# Substitutions in a minibinder against a DPANN oxidized purine nucleoside triphosphate hydrolase

The binder covered a glycine-rich loop and a neighboring patch of aromatic and polar side chains on an oxidized purine nucleoside triphosphate hydrolase from the DPANN group. All structures and binding changes here were predicted by computation, not observed.

Target sequence: MDRPTKQATLCVICNEDEILLAMKKRGFGVGKYNGFGGKVNPGETIEEAVVRELEEESGLCAKVEDVQKVAELDFYFPYKPEWDQTVHVYLVRKYSGVPHETDEMAFEWFTRDTIPYDRMWDDDKYWLPLVLAGKKVEATFIFKEVQGESRVDYKDIKLKE

Starting 63-residue binder: QSVLDRFGFSPEEKREYERAIEAFHAKYAFYSRFGPPDEAELREMLKGVDPKFAAAYLAEVRQ

Predicted starting complex, target first:
Amino acid sequence: MDRPTKQATLCVICNEDEILLAMKKRGFGVGKYNGFGGKVNPGETIEEAVVRELEEESGLCAKVEDVQKVAELDFYFPYKPEWDQTVHVYLVRKYSGVPHETDEMAFEWFTRDTIPYDRMWDDDKYWLPLVLAGKKVEATFIFKEVQGESRVDYKDIKLKE
Amino acid sequence: QSVLDRFGFSPEEKREYERAIEAFHAKYAFYSRFGPPDEAELREMLKGVDPKFAAAYLAEVRQ
């Protein structure tokens, strides 16, 4: 299976016992909690995109050398192959600034046992606990469409410690 | 002044716009999980939306 050509980033801000997630108050994905991320721009490295997207979405600033890659996820959508993408996942523990709720975005800290997986994208419950436990993950997820939502149909998860 | 006022939308048209955009955002929620769609993607997605509402939406996105 050829790997997806689209590249995206996702980072999760971590303190000792908590992670920071964002919830859009309007627009695409309203009501879903997610980390920070987006597409990689032409001419930038993946780590540069991680830091840029983090600042754009949260106002938090991190250095490229302080972001830690923890997962690489290949997403396939047989019903919408144009959605196929590889997501590069980073943890960020060293940063500056404080996020402030706006009319568009809310931010919330969660402990590991309070992470709202039922209000997150369906794949998150399969890989996020592993990376928070210190594992490195390479995974393939194949999605199916169920009543307009994308749900994990197949997963292959490999731990790379 | 809001983009919808500049487009001359009546109060009823503003309500219709909001319903159309809410449905649009729900339909494509997963598409934008990893960042907002670029303008080319957005124009393709908006083909199912009333053209006057699509035009207003694009103007609001551009500022």

Initially, binder Phe24, His25, Tyr28, Ser32, Pro37, Leu42 and Met45 surrounded the target's loop residue Phe28, while binder Phe30, Tyr31, Arg33 and Phe34, in helix 3, met the patch around target Trp83 and Trp121. Each step made its substitutions in the running best and was compared with it.

## Step 1: Pro37Asp

Pro37Asp was strongly disfavored by the calculation. The binder's loop proline had rested against target Phe28, and the variant could not be placed reliably. Aspartate probably suited that aromatic neighbor poorly and left the loop more flexible.

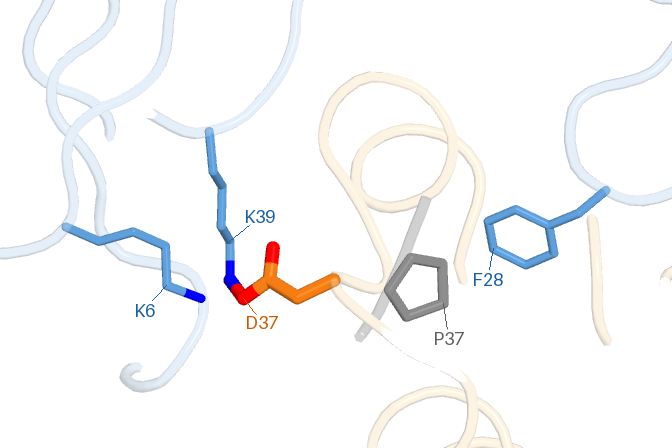
Pro37Asp near target Phe28 and Lys39, with the old side chain gray, the new one orange and target residues blue. Dashes in these pictures mark polar contacts in a single prediction; the text goes by what most predictions agree on, which may be fewer bonds.

## Step 2: Phe30Lys/Phe34Glu

Predicted affinity fell sharply with Phe30Lys/Phe34Glu, and no dependable binding mode emerged. Binder Phe30 had contacted target Phe77, Trp83, Trp121, Phe143 and Ser150, while Phe34 lay against target Ala8, Phe75, Gln85 and Val87. Burying charges in these largely nonpolar sites would likely be costly.

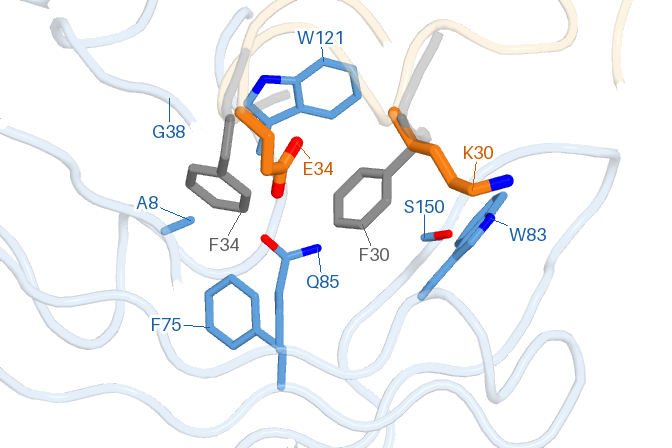
Phe30Lys/Phe34Glu laid onto the earlier pose, near target Phe75, Trp83 and Trp121.

## Step 3: Tyr28Arg

Tyr28Arg ranked lower. Arginine in this binder loop still touched target Phe28, but perhaps less snugly than a ring. Elsewhere, binder Phe34 left target Ala8, and binder Glu41 approached the like-charged target Glu82.

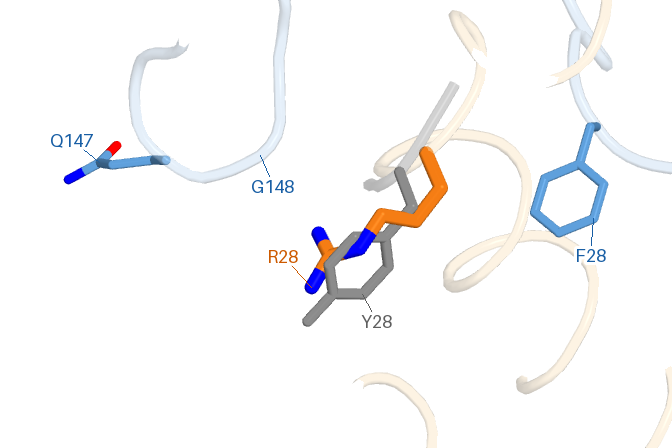
Tyr28Arg with the old binder laid onto the new pose, near target Phe28, Gln147 and Gly148.

## Step 4: Glu41Ile

The predicted effect of Glu41Ile was negative. The glutamate in binder helix 4 had formed a salt bridge with target Lys39, whereas isoleucine found no lasting partner. New contacts from binder Tyr31 to target Phe28 and binder Ser32 to target Lys24 apparently did not compensate.

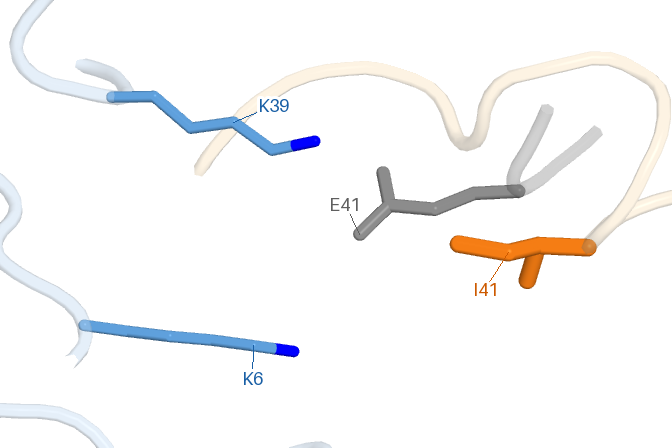
Glu41Ile near target Lys6 and Lys39.

## Step 5: Ala29Val/Glu41Asp

Ala29Val/Glu41Asp was inferior by the score. Valine, in helix 3, reached target Gly29 and Lys32, where alanine had only grazed the surface. The shorter aspartate, however, lost the bridge to target Lys39 and sat near target Glu82, so keeping the charge did not preserve the pairing.

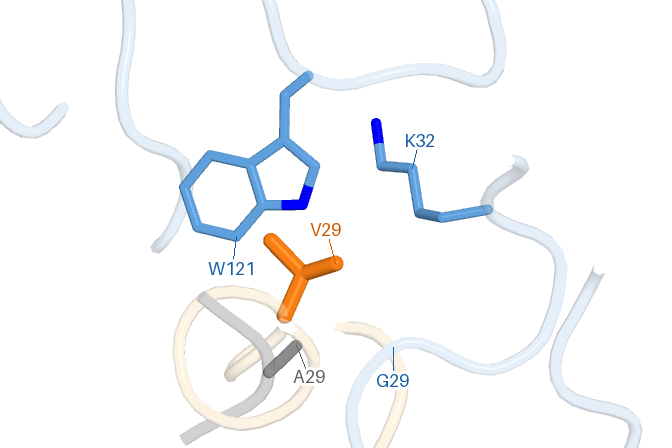
Ala29Val near target Gly29, Lys32 and Trp121.

## Step 6: Phe24Ala

Predicted affinity fell with Phe24Ala. Alanine lost the hold on target Phe28, as did binder Tyr28 and Leu42. The large ring in helix 2 therefore seemed to support a whole cluster of contacts.

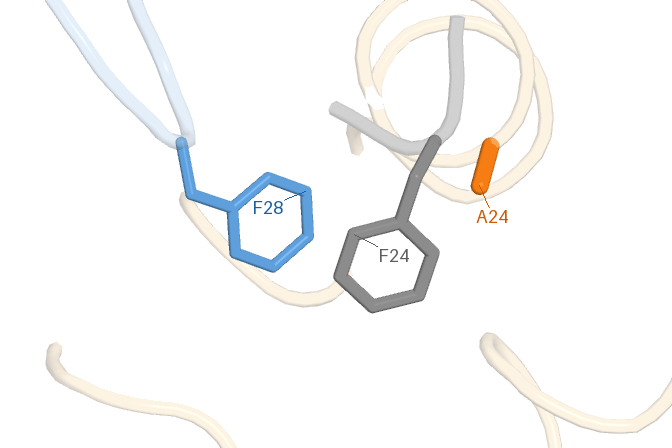
Phe24Ala beside target Phe28.

## Step 7: Phe30His/Asp38Glu

Phe30His/Asp38Glu ranked far lower, leaving the binder's position uncertain. Its loop residue Asp38 had only brushed target Lys39, so the likelier cause was a polar histidine replacing Phe30 among the target's aromatics.

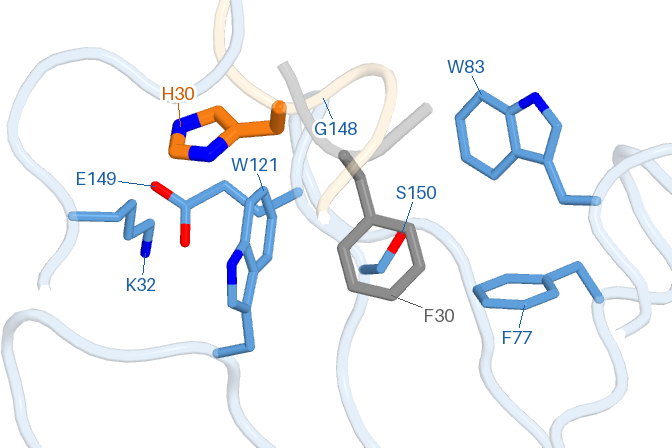
Phe30His near target Phe77, Trp83 and Trp121.

## Step 8: Tyr31Phe/Ser32Ala

Tyr31Phe/Ser32Ala was favored by the calculation and became the running best. Phenylalanine stayed against target Trp83 without the tyrosine's hydrogen bond, alanine stayed against target Phe28, and binder Phe34 gained target Leu10. Alanine may have helped by stabilizing the helix and offering a nonpolar face, but neither substitution was tested alone here.

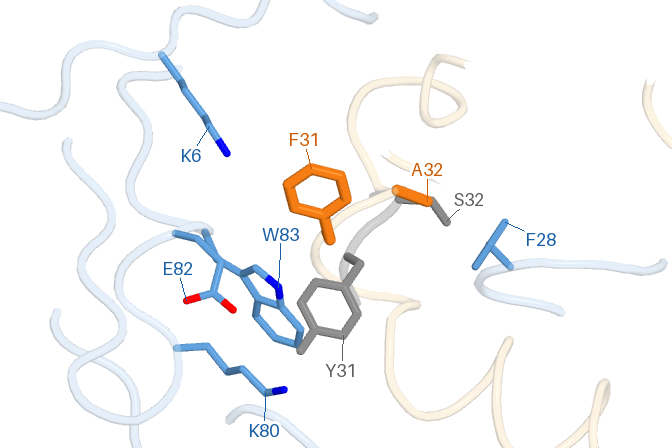
Tyr31Phe/Ser32Ala near target Phe28 and Trp83.

## Step 9: Phe24Val/Arg33Trp

The predicted effect of Phe24Val/Arg33Trp was strongly negative, with no trustworthy placement. The pair removed a ring from beside target Phe28, along with an arginine that had touched target Trp121, hydrogen-bonded to target Asn34 and formed salt bridges with target Asp123 and Asp124. Either loss could have mattered.

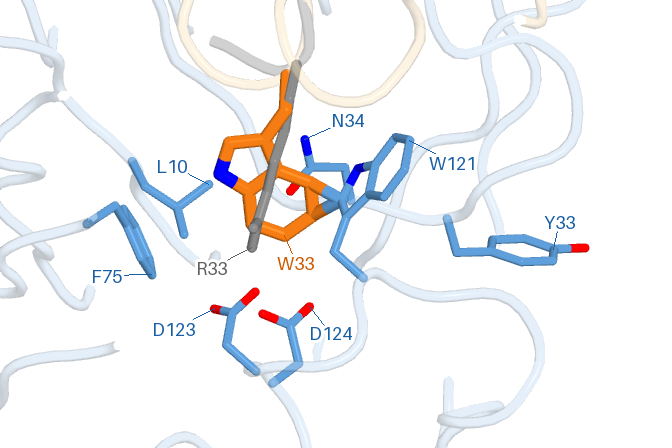
Arg33Trp near target Asn34, Trp121, Asp123 and Asp124.

## Step 10: Phe30Met/Arg33Trp

Predicted affinity rose with Phe30Met/Arg33Trp, and both were carried forward. Methionine retained target Phe77, Trp83, Trp121 and Ser150. Tryptophan gave up the salt bridges but lay against target Leu10, Gly37, Gly38 and Trp121 and hydrogen-bonded to target Gln85.

The binder also shifted: its His25 gained a backbone hydrogen bond with target Gly29, while its Phe34 lost one with target Lys39. Flexible methionine may have accommodated the bulky indole, though the credit could not be divided. The result also made Phe24Val the stronger suspect in step 9.

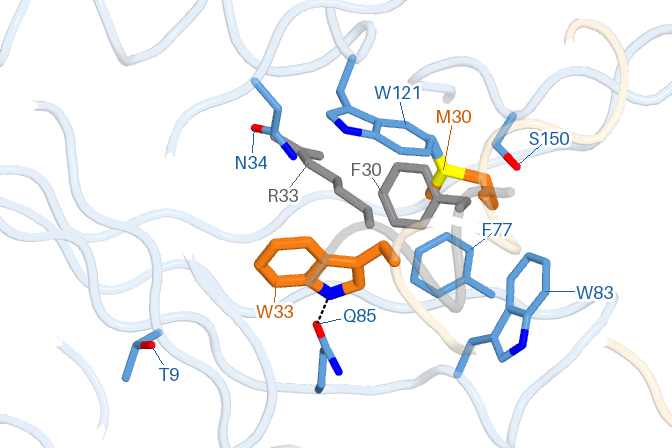
Phe30Met/Arg33Trp near target Phe77, Trp83, Gln85 and Trp121.

## Step 11: Ala32Val/Glu41Pro

Ala32Val/Glu41Pro was far inferior by the score and yielded no convincing complex. Binder Ala32 had fitted against target Lys24 and Phe28, where branched valine may have been too bulky. Proline removed the salt bridge from binder Glu41, by then made with target Lys80, and could have disturbed helix 4.

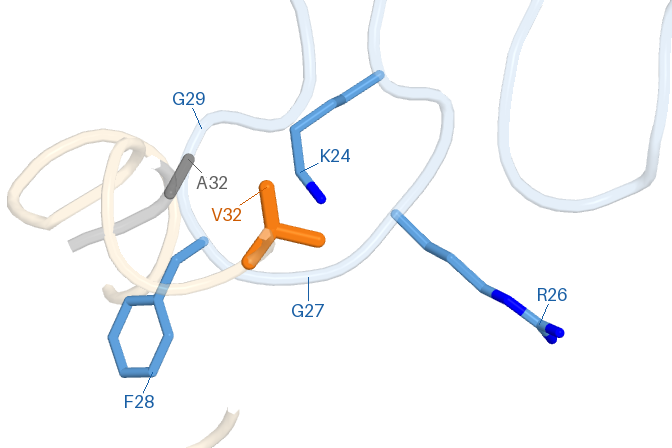
Ala32Val laid onto the earlier pose, near target Lys24 and Phe28.

## Step 12: Met30Pro

Met30Pro was heavily disfavored by the calculation, and the binder had no well-defined position. Proline presumably could not match methionine's reach toward target Phe77, Trp83 and Trp121, and may have distorted helix 3.

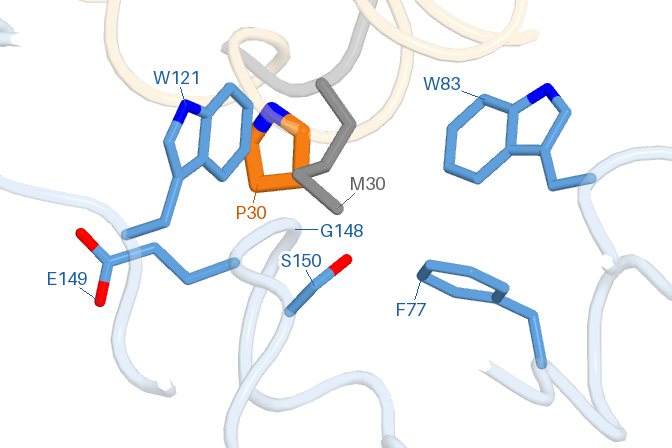
Met30Pro laid onto the earlier pose, near target Phe77, Trp83 and Trp121.

## Step 13: Phe31Tyr

Phe31Tyr ranked higher and became the running best, restoring the original residue. Both rings touched target Phe28, Lys80 and Trp83, so the contacts did not explain the gain. A hydroxyl may simply have suited the polar surroundings of target Lys80 in the shifted pose.

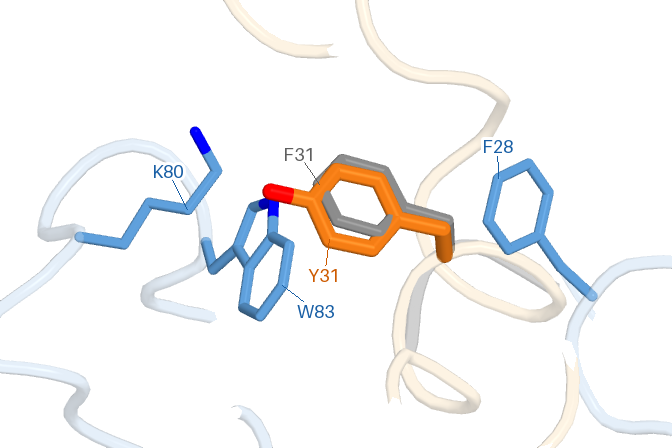
Phe31Tyr near target Phe28, Lys80 and Trp83.

## Step 14: Ala29Leu/Tyr31Phe

Predicted affinity fell steeply with Ala29Leu/Tyr31Phe, and no reliable pose was found. Phenylalanine at binder position 31 had been compatible with this interface before. That pointed to leucine, which probably crowded the space where alanine had met target Lys32 and Trp121.

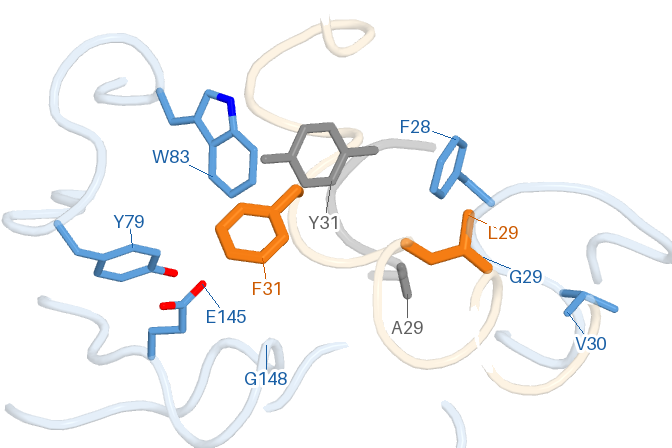
Ala29Leu/Tyr31Phe laid onto the earlier pose, near target Phe28, Gly29 and Trp83.

## Step 15: Phe24Val/Met45Leu

Phe24Val/Met45Leu ranked much lower. Leucine in helix 4 kept methionine's contact with target Phe28, but valine lost phenylalanine's, echoing step 6. Binder Met30 also slipped from target Phe143 and Ser150, and binder Tyr31 from target Lys80, suggesting a wider loosening.

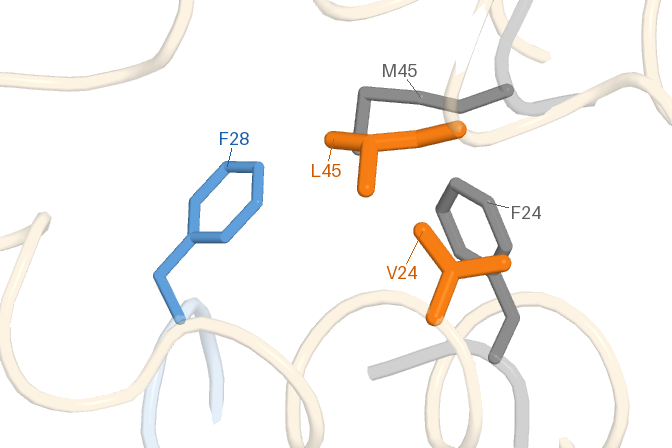
Phe24Val/Met45Leu beside target Phe28.

## Step 16: Phe24Tyr/Ala32Val

The calculation strongly disfavored Phe24Tyr/Ala32Val and could not settle on a binding mode. Both original residues had touched target Phe28. Valine's second appearance in a large drop supported crowding at binder position 32, although the added hydroxyl could also have interfered.

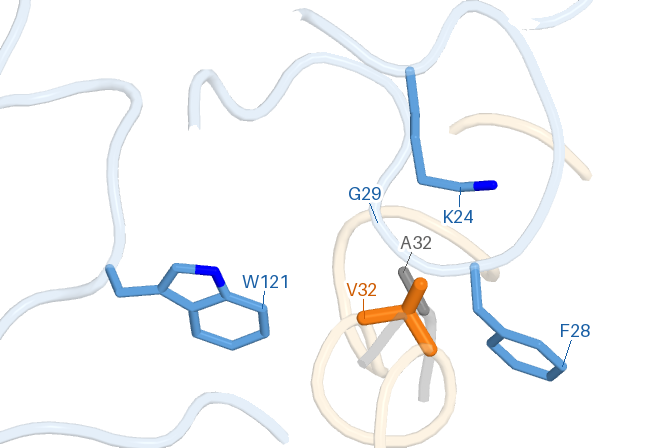
Ala32Val near target Lys24, Phe28 and Gly29.

## Step 17: His25Tyr/Tyr31Glu

His25Tyr/Tyr31Glu had a large negative predicted effect, leaving the complex ill-defined. Glutamate replaced a ring lying against target Phe28, Lys80 and Trp83, plausibly sacrificing aromatic packing. Tyrosine may also have fitted poorly where histidine had met target Gly27 and Phe28.

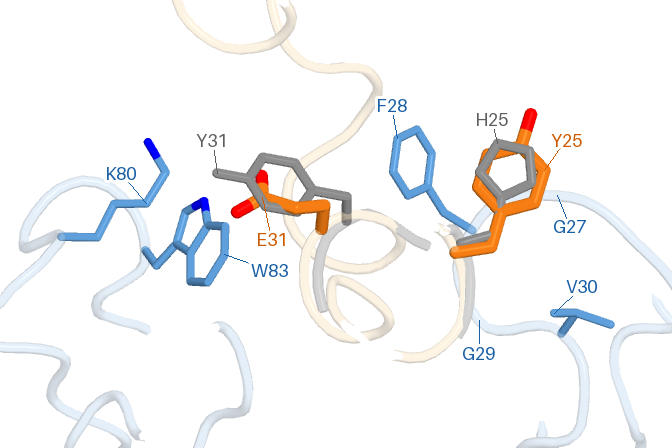
His25Tyr/Tyr31Glu laid onto the earlier pose, near target Gly27, Phe28, Lys80 and Trp83.

## Step 18: His25Phe/Ala26Glu

His25Phe/Ala26Glu was inferior by the score. In helix 2, phenylalanine preserved histidine's contacts with target Gly27 and Phe28 and the backbone bond to target Gly29, while glutamate made fuller contact with target Val30. No lost contact explained the decline, though a charge beside valine may have been unhelpful.

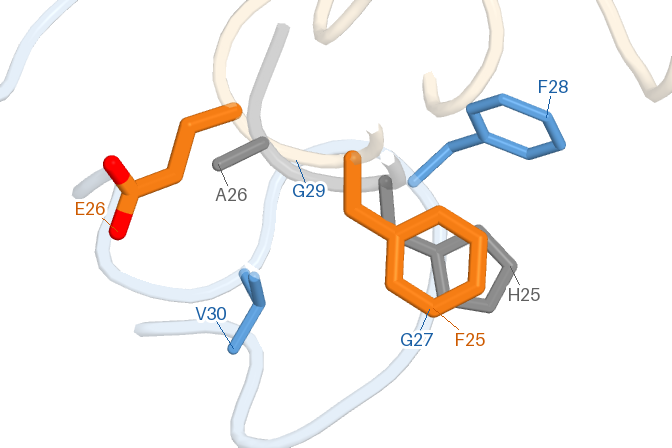
His25Phe/Ala26Glu near target Gly27, Phe28, Gly29 and Val30.

## The overall best design

The design from step 13 was the overall best. It differed from the start by Phe30Met/Ser32Ala/Arg33Trp, ranked far higher and had a confidently predicted interface.

Final sequence: QSVLDRFGFSPEEKREYERAIEAFHAKYAMYAWFGPPDEAELREMLKGVDPKFAAAYLAEVRQ

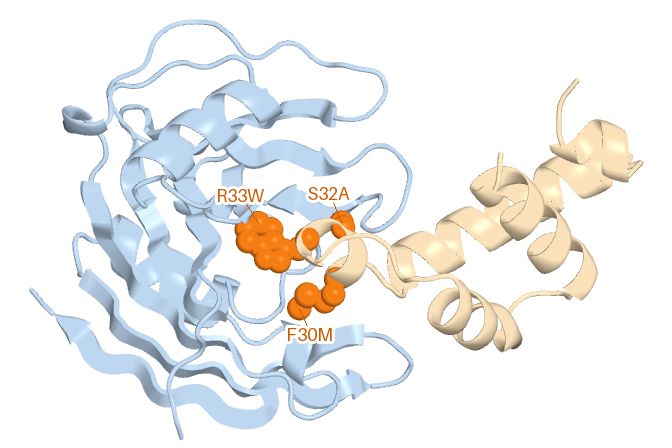
The final complex, with the target pale blue, the binder pale orange and side chains that differ from the start as orange spheres.

## What this target wants from a binder

The predictions favored enclosing target Phe28 with binder Phe24, His25, Tyr28, Tyr31, Ala32, Pro37 and Met45. Single substitutions supported keeping phenylalanine at 24, tyrosine at 28 and 31, and proline at 37.

At the aromatic patch, they favored flexible, nonpolar Met30 together with Trp33, whose indole lay against target Gly37, Gly38 and Trp121 and hydrogen-bonded to target Gln85. Binder Phe34 added packing against target Phe77 and Trp83, and binder Glu41 supplied a salt bridge to target Lys80.

The calculation disfavored shrinking binder residue 24, putting proline at 30 and replacing Glu41. On the weaker evidence of paired substitutions, it also argued against charged or polar side chains at 30 and 34, glutamate at 31, replacing His25, and anything bulkier than alanine at 29 or 32.